# Side-chain replacements in a minibinder against Rhizobium N-acetyltransferase GCN5

The target is N-acetyltransferase GCN5 from Rhizobium.

Target sequence: MLVANWSGVPAGCIGFNAFDAQAGEIHKFYVDPAFRGRRIGHALMAAALDAIRQAAHRTALAHTTIYMAQAVALYEAFAFRRCEPFRTVPEEVRHTEIFLSRSI

Starting binder sequence: MKLNIDGYEVIVDDKYKDDEDVLKQIDYGIFVIKEVFGPIKTKFKVKFSKEKGKKKVTIEPIDDKKLKIRIDVLLYPDGQLYPLIYEEN

Predicted complex (target, then binder):
Amino acid sequence: MLVANWSGVPAGCIGFNAFDAQAGEIHKFYVDPAFRGRRIGHALMAAALDAIRQAAHRTALAHTTIYMAQAVALYEAFAFRRCEPFRTVPEEVRHTEIFLSRSI
Amino acid sequence: MKLNIDGYEVIVDDKYKDDEDVLKQIDYGIFVIKEVFGPIKTKFKVKFSKEKGKKKVTIEPIDDKKLKIRIDVLLYPDGQLYPLIYEEN
């Protein structure tokens, strides 16, 4: 888990772990709205991708919901592309869940 | 009881005050509301139901005469949370 501080105040976080030997998955990506517009999300994403590369994963994975429009946009700005689900999703939420991947 | 989550006031039946699953569902639902709608000056109430092995928390304004916003937060047996937002026309 990486935490970003702005003037000593927690402003966002990002987590990641191994999905399998070949892929790392990003978790708990969040930027406090009070600190948006300060590129904190970009810094957190860059740090997480570097950590996944250093762990020798070949792929980065992300799973989010259509309601997180800013997170989706940031993933896509970092070359993530929407992909087929890499885990089972209940039918009632198939239309809201977004899966993304990129090569490392 | 009254909860204050990220500046949002949420009214919850006292029987759920120590229910970790319900509290997690409420926290996540308010997080999603904040992300989608930004700050809203209203109080929310919470309803709970259980069906087909999953738990559902519904969050909605107590007194919204013009816009009806409802979010369901589903908690599945594997611990996964899923939000669903409904809006009145």

All structures and binding outcomes here are computed, and none is measured.

## Variant 1: Leu23 to Gln, Phe31 to Ala

The binder bearing glutamine in place of Leu23 and alanine in place of Phe31 is predicted to stick to the target better than the starting design. Both positions lie in its first helix, where residue 23 makes no lasting target contact in either form. Phe31 rests against target Tyr30 and Met68, whereas alanine reaches only Tyr30. Binder Val32 also loses target Met68, but binder Glu35 gains a hydrogen bond to the backbone of target Gln70. Removing the ring may let the helix settle differently, although neither replacement is tested alone. This variant becomes the current lead.

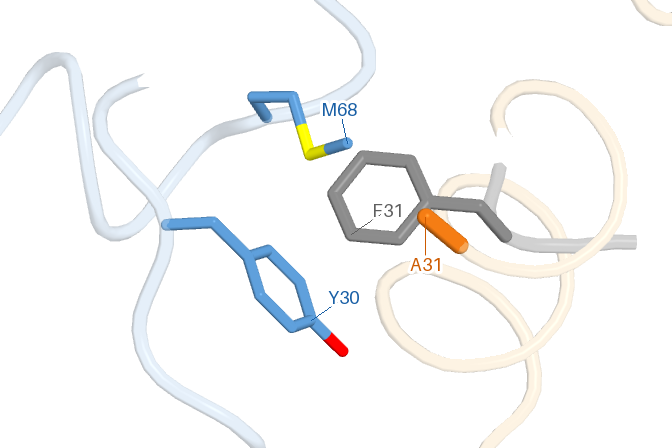
Alanine (orange) in place of binder Phe31 (gray), beside target Tyr30 and Met68 (blue). Each close-up shows one of several predicted models, with close polar atoms joined by dashes; only those that persist from model to model count as bonds in the text.

## Variant 2: Lys54 to Val

For valine in place of Lys54, predicted binding is about level with the current lead. The lysine, on the binder's fourth strand, forms a salt bridge with target Glu92, while valine makes no persistent contact. The bridge seems to add little, perhaps because water competes for both charges. Lys54 stays.

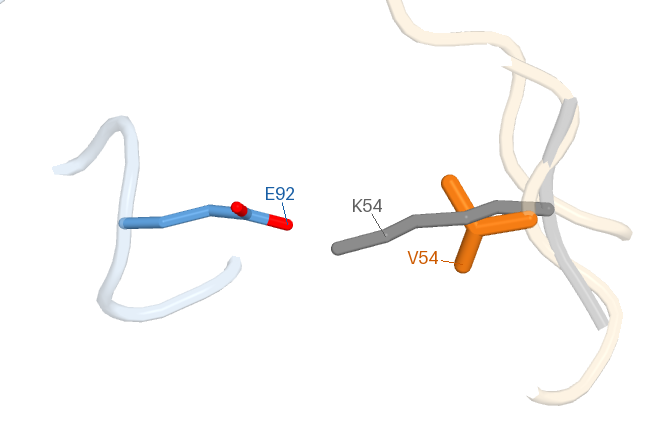
Valine in place of binder Lys54, with target Glu92.

## Variant 3: Leu74 to His, Tyr82 to Phe

Histidine in place of Leu74, with phenylalanine in place of Tyr82, is expected to weaken binding greatly. In the current lead, Leu74 on the fifth strand lies against target Glu92, and Tyr82 on the sixth meets target Pro90, Val93 and Glu97. The variant cannot be placed reliably on the target, so the cost could lie in the more polar histidine, the missing hydroxyl or both.

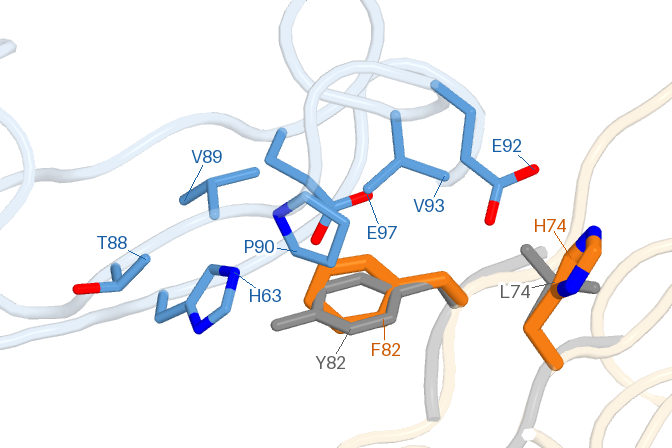
Binder replacements His74 and Phe82, overlaid on the earlier pose near target Pro90, Glu92, Val93 and Glu97.

## Variant 4: Tyr76 to Arg, Tyr82 to Thr

With arginine in place of Tyr76 and threonine in place of Tyr82, the binder is predicted to be a far looser partner. Tyr76, on its fifth strand, leans on target Pro90 and hydrogen-bonds to target Glu92. No dependable arrangement emerges for the variant. Aromatic rings pack well against proline, so removing both from around target Pro90 is a plausible cause.

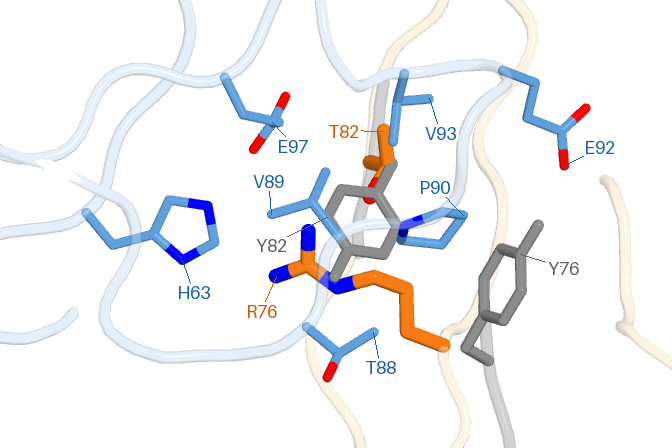
Binder replacements Arg76 and Thr82, overlaid on the earlier pose near target Pro90, Glu92 and Val93.

## Variant 5: Asp6 to Leu, Ile85 to Leu

Giving the current lead leucine in place of both Asp6 and Ile85 improves its modelled grip. Asp6, in a binder loop, has no stable partner on the target, but leucine there packs against target Tyr30. On the sixth strand, Leu85 keeps isoleucine's packing and backbone hydrogen bond with target Tyr67. The new nonpolar contact is the likelier explanation, though the two effects are not separated. Both leucines are carried forward.

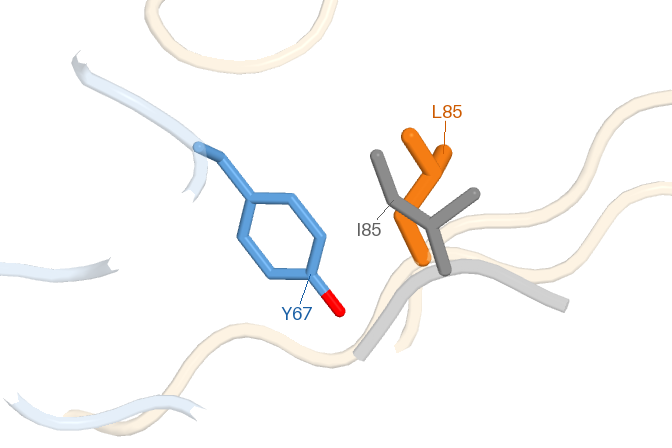
Leucine in place of binder Ile85, with target Tyr67.

## Variant 6: Lys34 to Ser, Tyr76 to Leu

If the binder takes serine in place of Lys34 and leucine in place of Tyr76, its complex is predicted to form much less readily. Lys34, in the first helix, forms a salt bridge with target Asp32 and touches target Pro33. The variant's position is uncertain, but serine is probably too short for these contacts, and leucine cannot supply tyrosine's hydrogen bond to target Glu92.

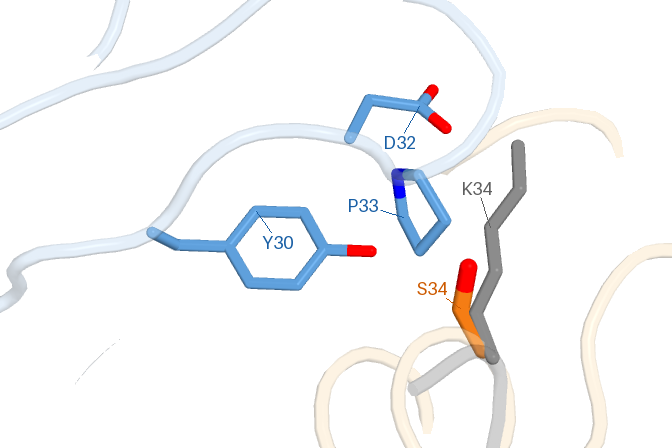
Serine in place of binder Lys34, overlaid on the earlier pose near target Tyr30, Asp32 and Pro33.

## Variant 7: Ala31 to Phe, Leu85 to Ile

The binder bearing phenylalanine in place of Ala31 and isoleucine in place of Leu85 is predicted to hold the target less well than the current lead. Phe31 regains target Met68, and position 85 keeps its contacts. However, binder Leu6 loses target Tyr30, binder Tyr28 loses target Met68, and binder Glu35 loses its bond to target Gln70. The bulky ring may win its own contact at its neighbours' expense.

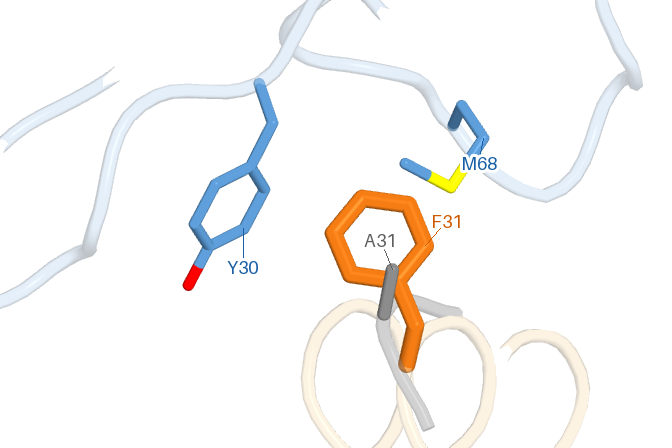
Phenylalanine in place of binder Ala31, with target Tyr30 and Met68.

## Variant 8: Ala31 to Ser, Pro83 to Arg

For serine in place of Ala31 and arginine in place of Pro83, predicted binding is sharply down. Pro83, on the binder's sixth strand, sits against target Thr65 and Tyr67, which arginine only grazes. Serine gives up target Tyr30 and just brushes target Met68. Binder Leu6, Tyr28 and Gln80 also lose their packing, suggesting that the whole interface is disturbed, perhaps because a long, charged chain fits poorly where compact proline sits.

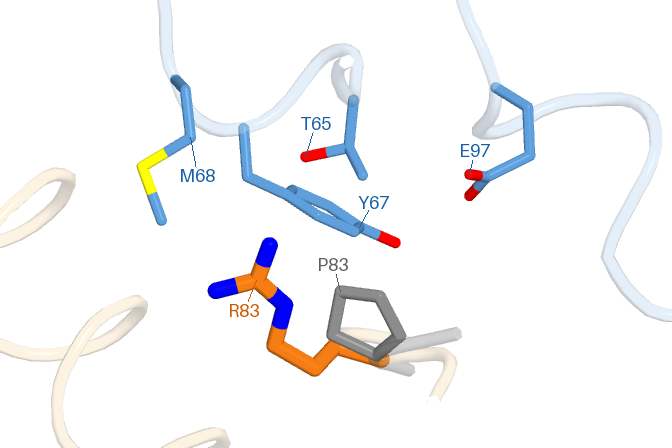
Arginine in place of binder Pro83, with target Thr65, Tyr67, Met68 and Glu97.

## Variant 9: Ala31 to Glu, Leu85 to Asp

Glutamate in place of Ala31, with aspartate in place of Leu85, is expected to weaken binding severely. The outgoing residues lie against target Tyr30 and Tyr67, respectively. There is no trustworthy model of the new complex, but carboxylates are costly to strip of water and probably suit these aromatic surfaces poorly.

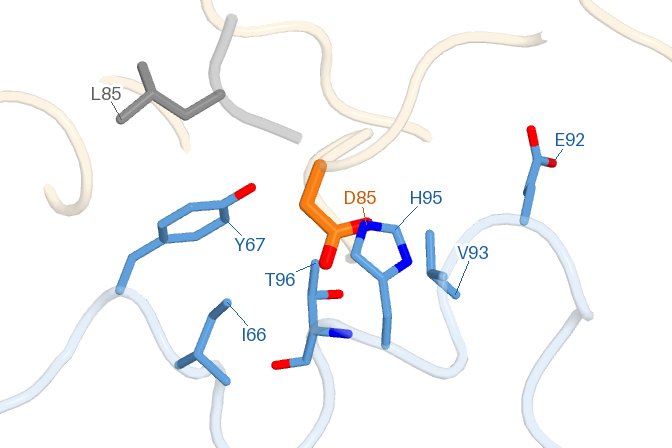
Aspartate in place of binder Leu85, overlaid on the earlier pose near target Ile66, Tyr67 and Val93.

## Variant 10: Lys54 to Arg, Tyr82 to Phe

With arginine in place of Lys54 and phenylalanine in place of Tyr82, the binder is modelled as a much looser partner. Arginine preserves the salt bridge to target Glu92, and phenylalanine keeps tyrosine's packing while adding target His63. Yet binder Tyr76 loses its hydrogen bond to target Glu92, and binder Glu51 brings a like charge close to that same residue. These indirect changes may explain why two conservative replacements cost so much.

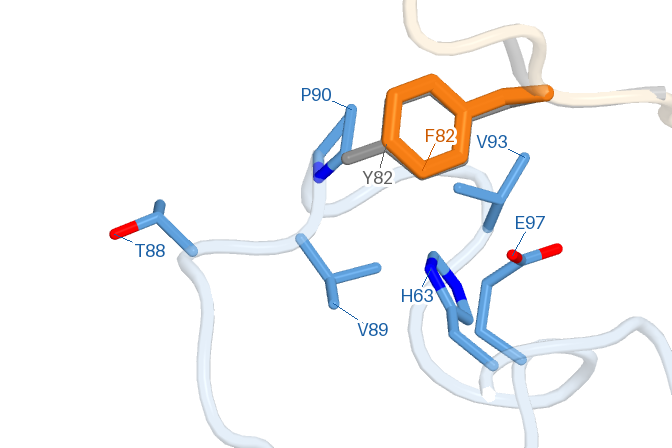
Phenylalanine in place of binder Tyr82, with target His63, Pro90, Val93 and Glu97.

## Variant 11: Leu6 to Trp, Pro83 to Tyr

Grafting in tryptophan in place of Leu6 and tyrosine in place of Pro83 greatly loosens the current lead's predicted grip. Tyrosine retains proline's partners and adds a hydrogen bond to target Thr65, and new contacts appear elsewhere. However, binder positions 6 and 31 both leave target Tyr30, while binder Tyr28 and Val32 lose target Met68 and Tyr67, respectively. The larger rings may shift the binder away from packing that matters more than the gains.

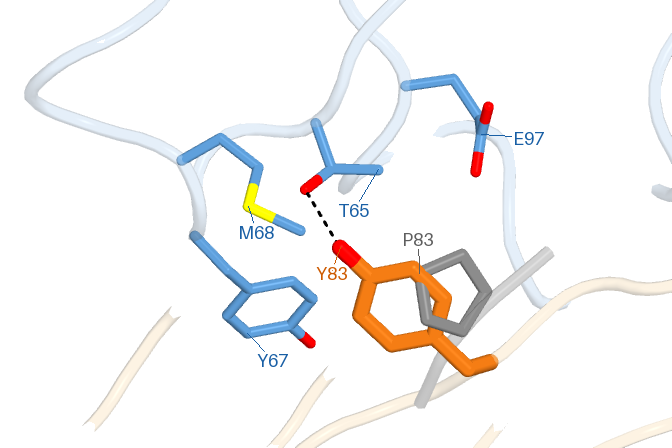
Tyrosine in place of binder Pro83, with target Thr65, Tyr67, Met68 and Glu97.

## Variant 12: Ala31 to Gln

If the binder takes glutamine in place of Ala31, its complex is predicted to form more readily. Both side chains rest on target Tyr30, so the contacts do not explain the gain. Glutamine may cover more of the ring while remaining flexible and uncharged. Gln31 joins the current lead.

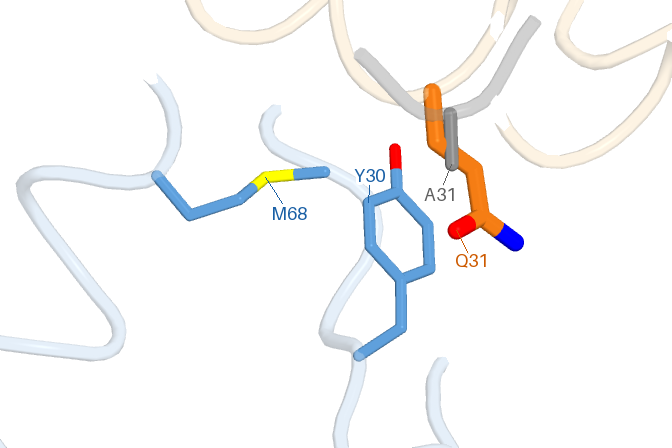
Glutamine in place of binder Ala31, with target Tyr30 and Met68.

## Variant 13: Gln31 to Trp, Tyr82 to Val

The binder bearing tryptophan in place of Gln31 and valine in place of Tyr82 is predicted to stick far less well than the current lead. Its placement is unresolved. Tryptophan may crowd the surface at target Tyr30, as phenylalanine seems to, and valine probably cannot span target Pro90, Val93 and Glu97.

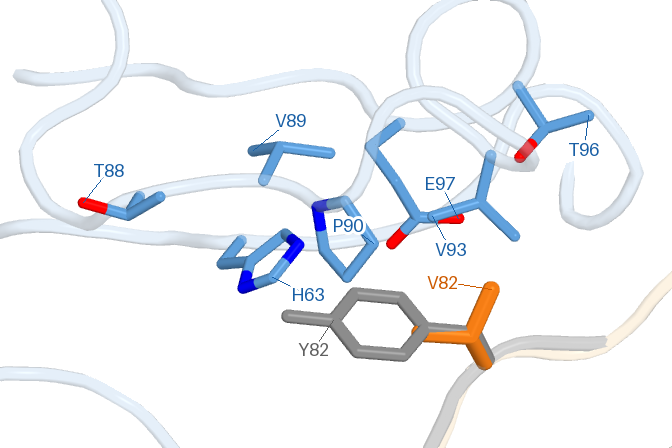
Valine in place of binder Tyr82, overlaid on the earlier pose near target Pro90, Val93 and Glu97.

## Variant 14: Leu6 to Asn, Glu88 to Asp

For asparagine in place of Leu6 and aspartate in place of Glu88, computed binding is down. In the current lead, Leu6 contacts target Tyr30 and Asp32, whereas asparagine merely skims Tyr30. Binder Tyr28 also loses target Met68. Binder loop position 88 has no lasting contact either way, which points to lost nonpolar packing at position 6 as the likelier cause.

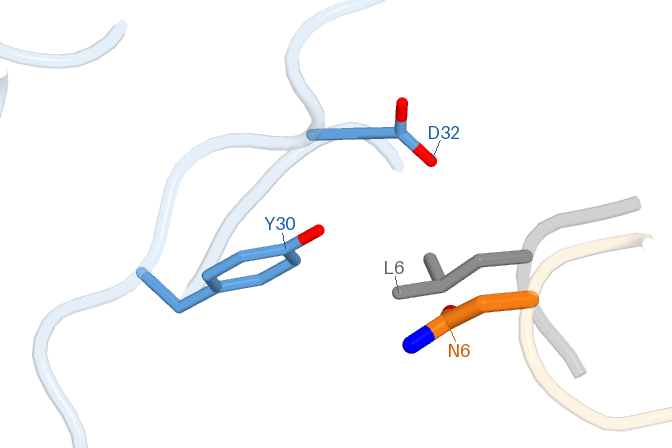
Asparagine in place of binder Leu6, with target Tyr30 and Asp32.

## Variant 15: Glu35 to Leu, Leu84 to Asp

Leucine in place of Glu35, with aspartate in place of Leu84, is expected to weaken binding greatly. Binder Glu35 forms a salt bridge with target Arg36, lies against target Met68 and hydrogen-bonds to the backbone of target Gln70. Leu84, on the sixth strand, covers target Val93. The variant finds no convincing position, plausibly because leucine can make neither polar interaction and aspartate brings charge to a nonpolar contact.

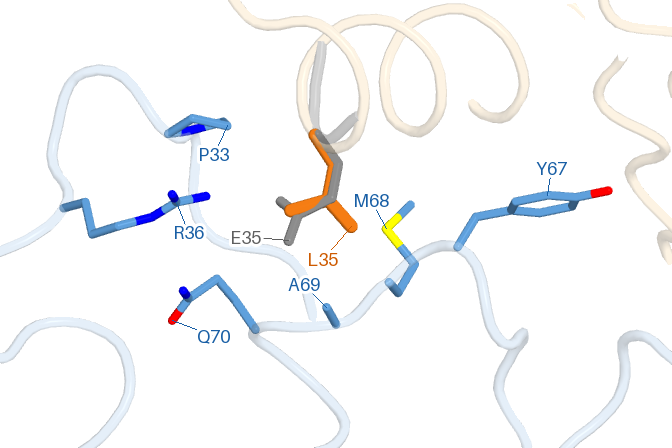
Leucine in place of binder Glu35, overlaid on the earlier pose near target Arg36, Met68 and Gln70.

## Variant 16: Leu6 to Phe, Tyr82 to Asp

With phenylalanine in place of Leu6 and aspartate in place of Tyr82, the binder is predicted to be a far looser partner. The complex is too uncertain to show how phenylalanine meets target Tyr30. Aspartate removes the ring that covers target Pro90 and Val93, and it may also repel target Glu97.

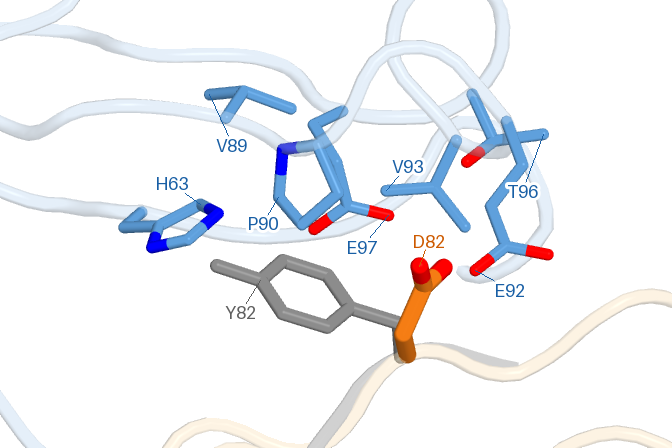
Aspartate in place of binder Tyr82, overlaid on the earlier pose near target Pro90, Val93 and Glu97.

## Variant 17: Leu84 to Glu

Giving the current lead glutamate in place of Leu84 loosens its modelled grip. Packing against target Val93 gives way to glancing contact with target Tyr67 and Glu92, and binder Leu74 loses target Glu92. This single replacement suggests that the site prefers a nonpolar side chain to an acid near the target's own glutamate.

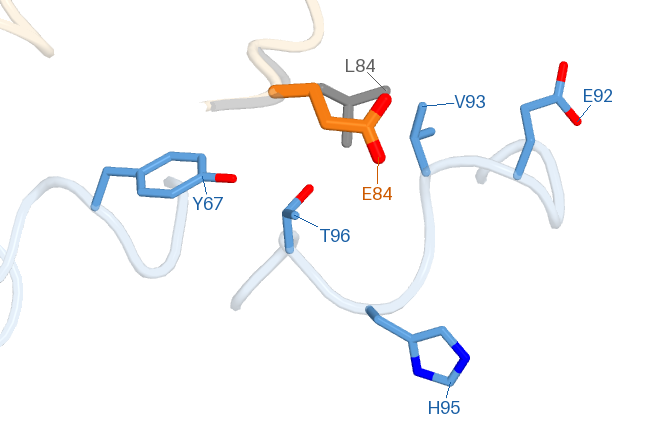
Glutamate in place of binder Leu84, with target Tyr67, Glu92 and Val93.

## The resulting design

Variant 12 is the best design overall and is predicted to bind far better than the start, with a confidently modelled interface. It carries leucine in place of Asp6 and Ile85, and glutamine in place of Leu23 and Phe31.

Final binder sequence: MKLNILGYEVIVDDKYKDDEDVQKQIDYGIQVIKEVFGPIKTKFKVKFSKEKGKKKVTIEPIDDKKLKIRIDVLLYPDGQLYPLLYEEN

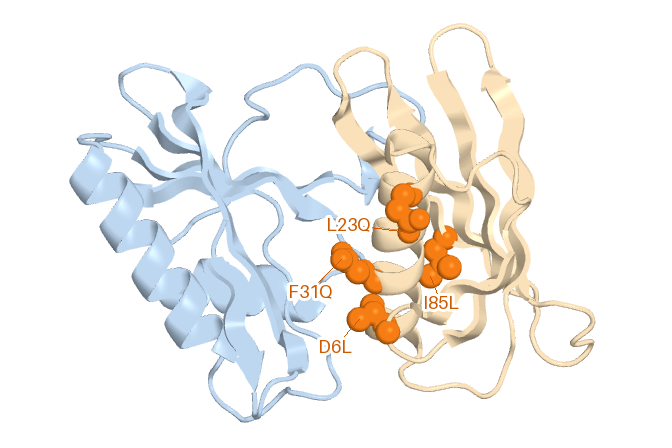
The final complex, with the target pale blue, the binder pale orange and side chains that differ from the start as orange spheres.

## What the predictions favor

Along the binder's strands, the predictions favor tyrosines at 76 and 82 around target Pro90, compact proline at 83 against target Thr65 and Tyr67, and leucines at 84 and 85 against target Val93 and Tyr67, respectively. Every variant altering binder Tyr76, Tyr82 or Pro83 fares far worse, although each contains a second replacement.

Beside target Tyr30, they favor leucine at binder position 6 and glutamine, ahead of alanine, at 31. Binder Lys34 and Glu35 complement target Asp32 and Arg36 and appear worth keeping, again on evidence from paired replacements, whereas the salt bridge from binder Lys54 seems dispensable.

The predictions argue against an acid at binder position 84 and, less directly, against acids at 31, 82 and 85, aromatic rings at 6 and 31, and bulky residues at 83. They favor side chains that fit while preserving their neighbours' contacts, since several variants gain a local contact and still lose predicted affinity.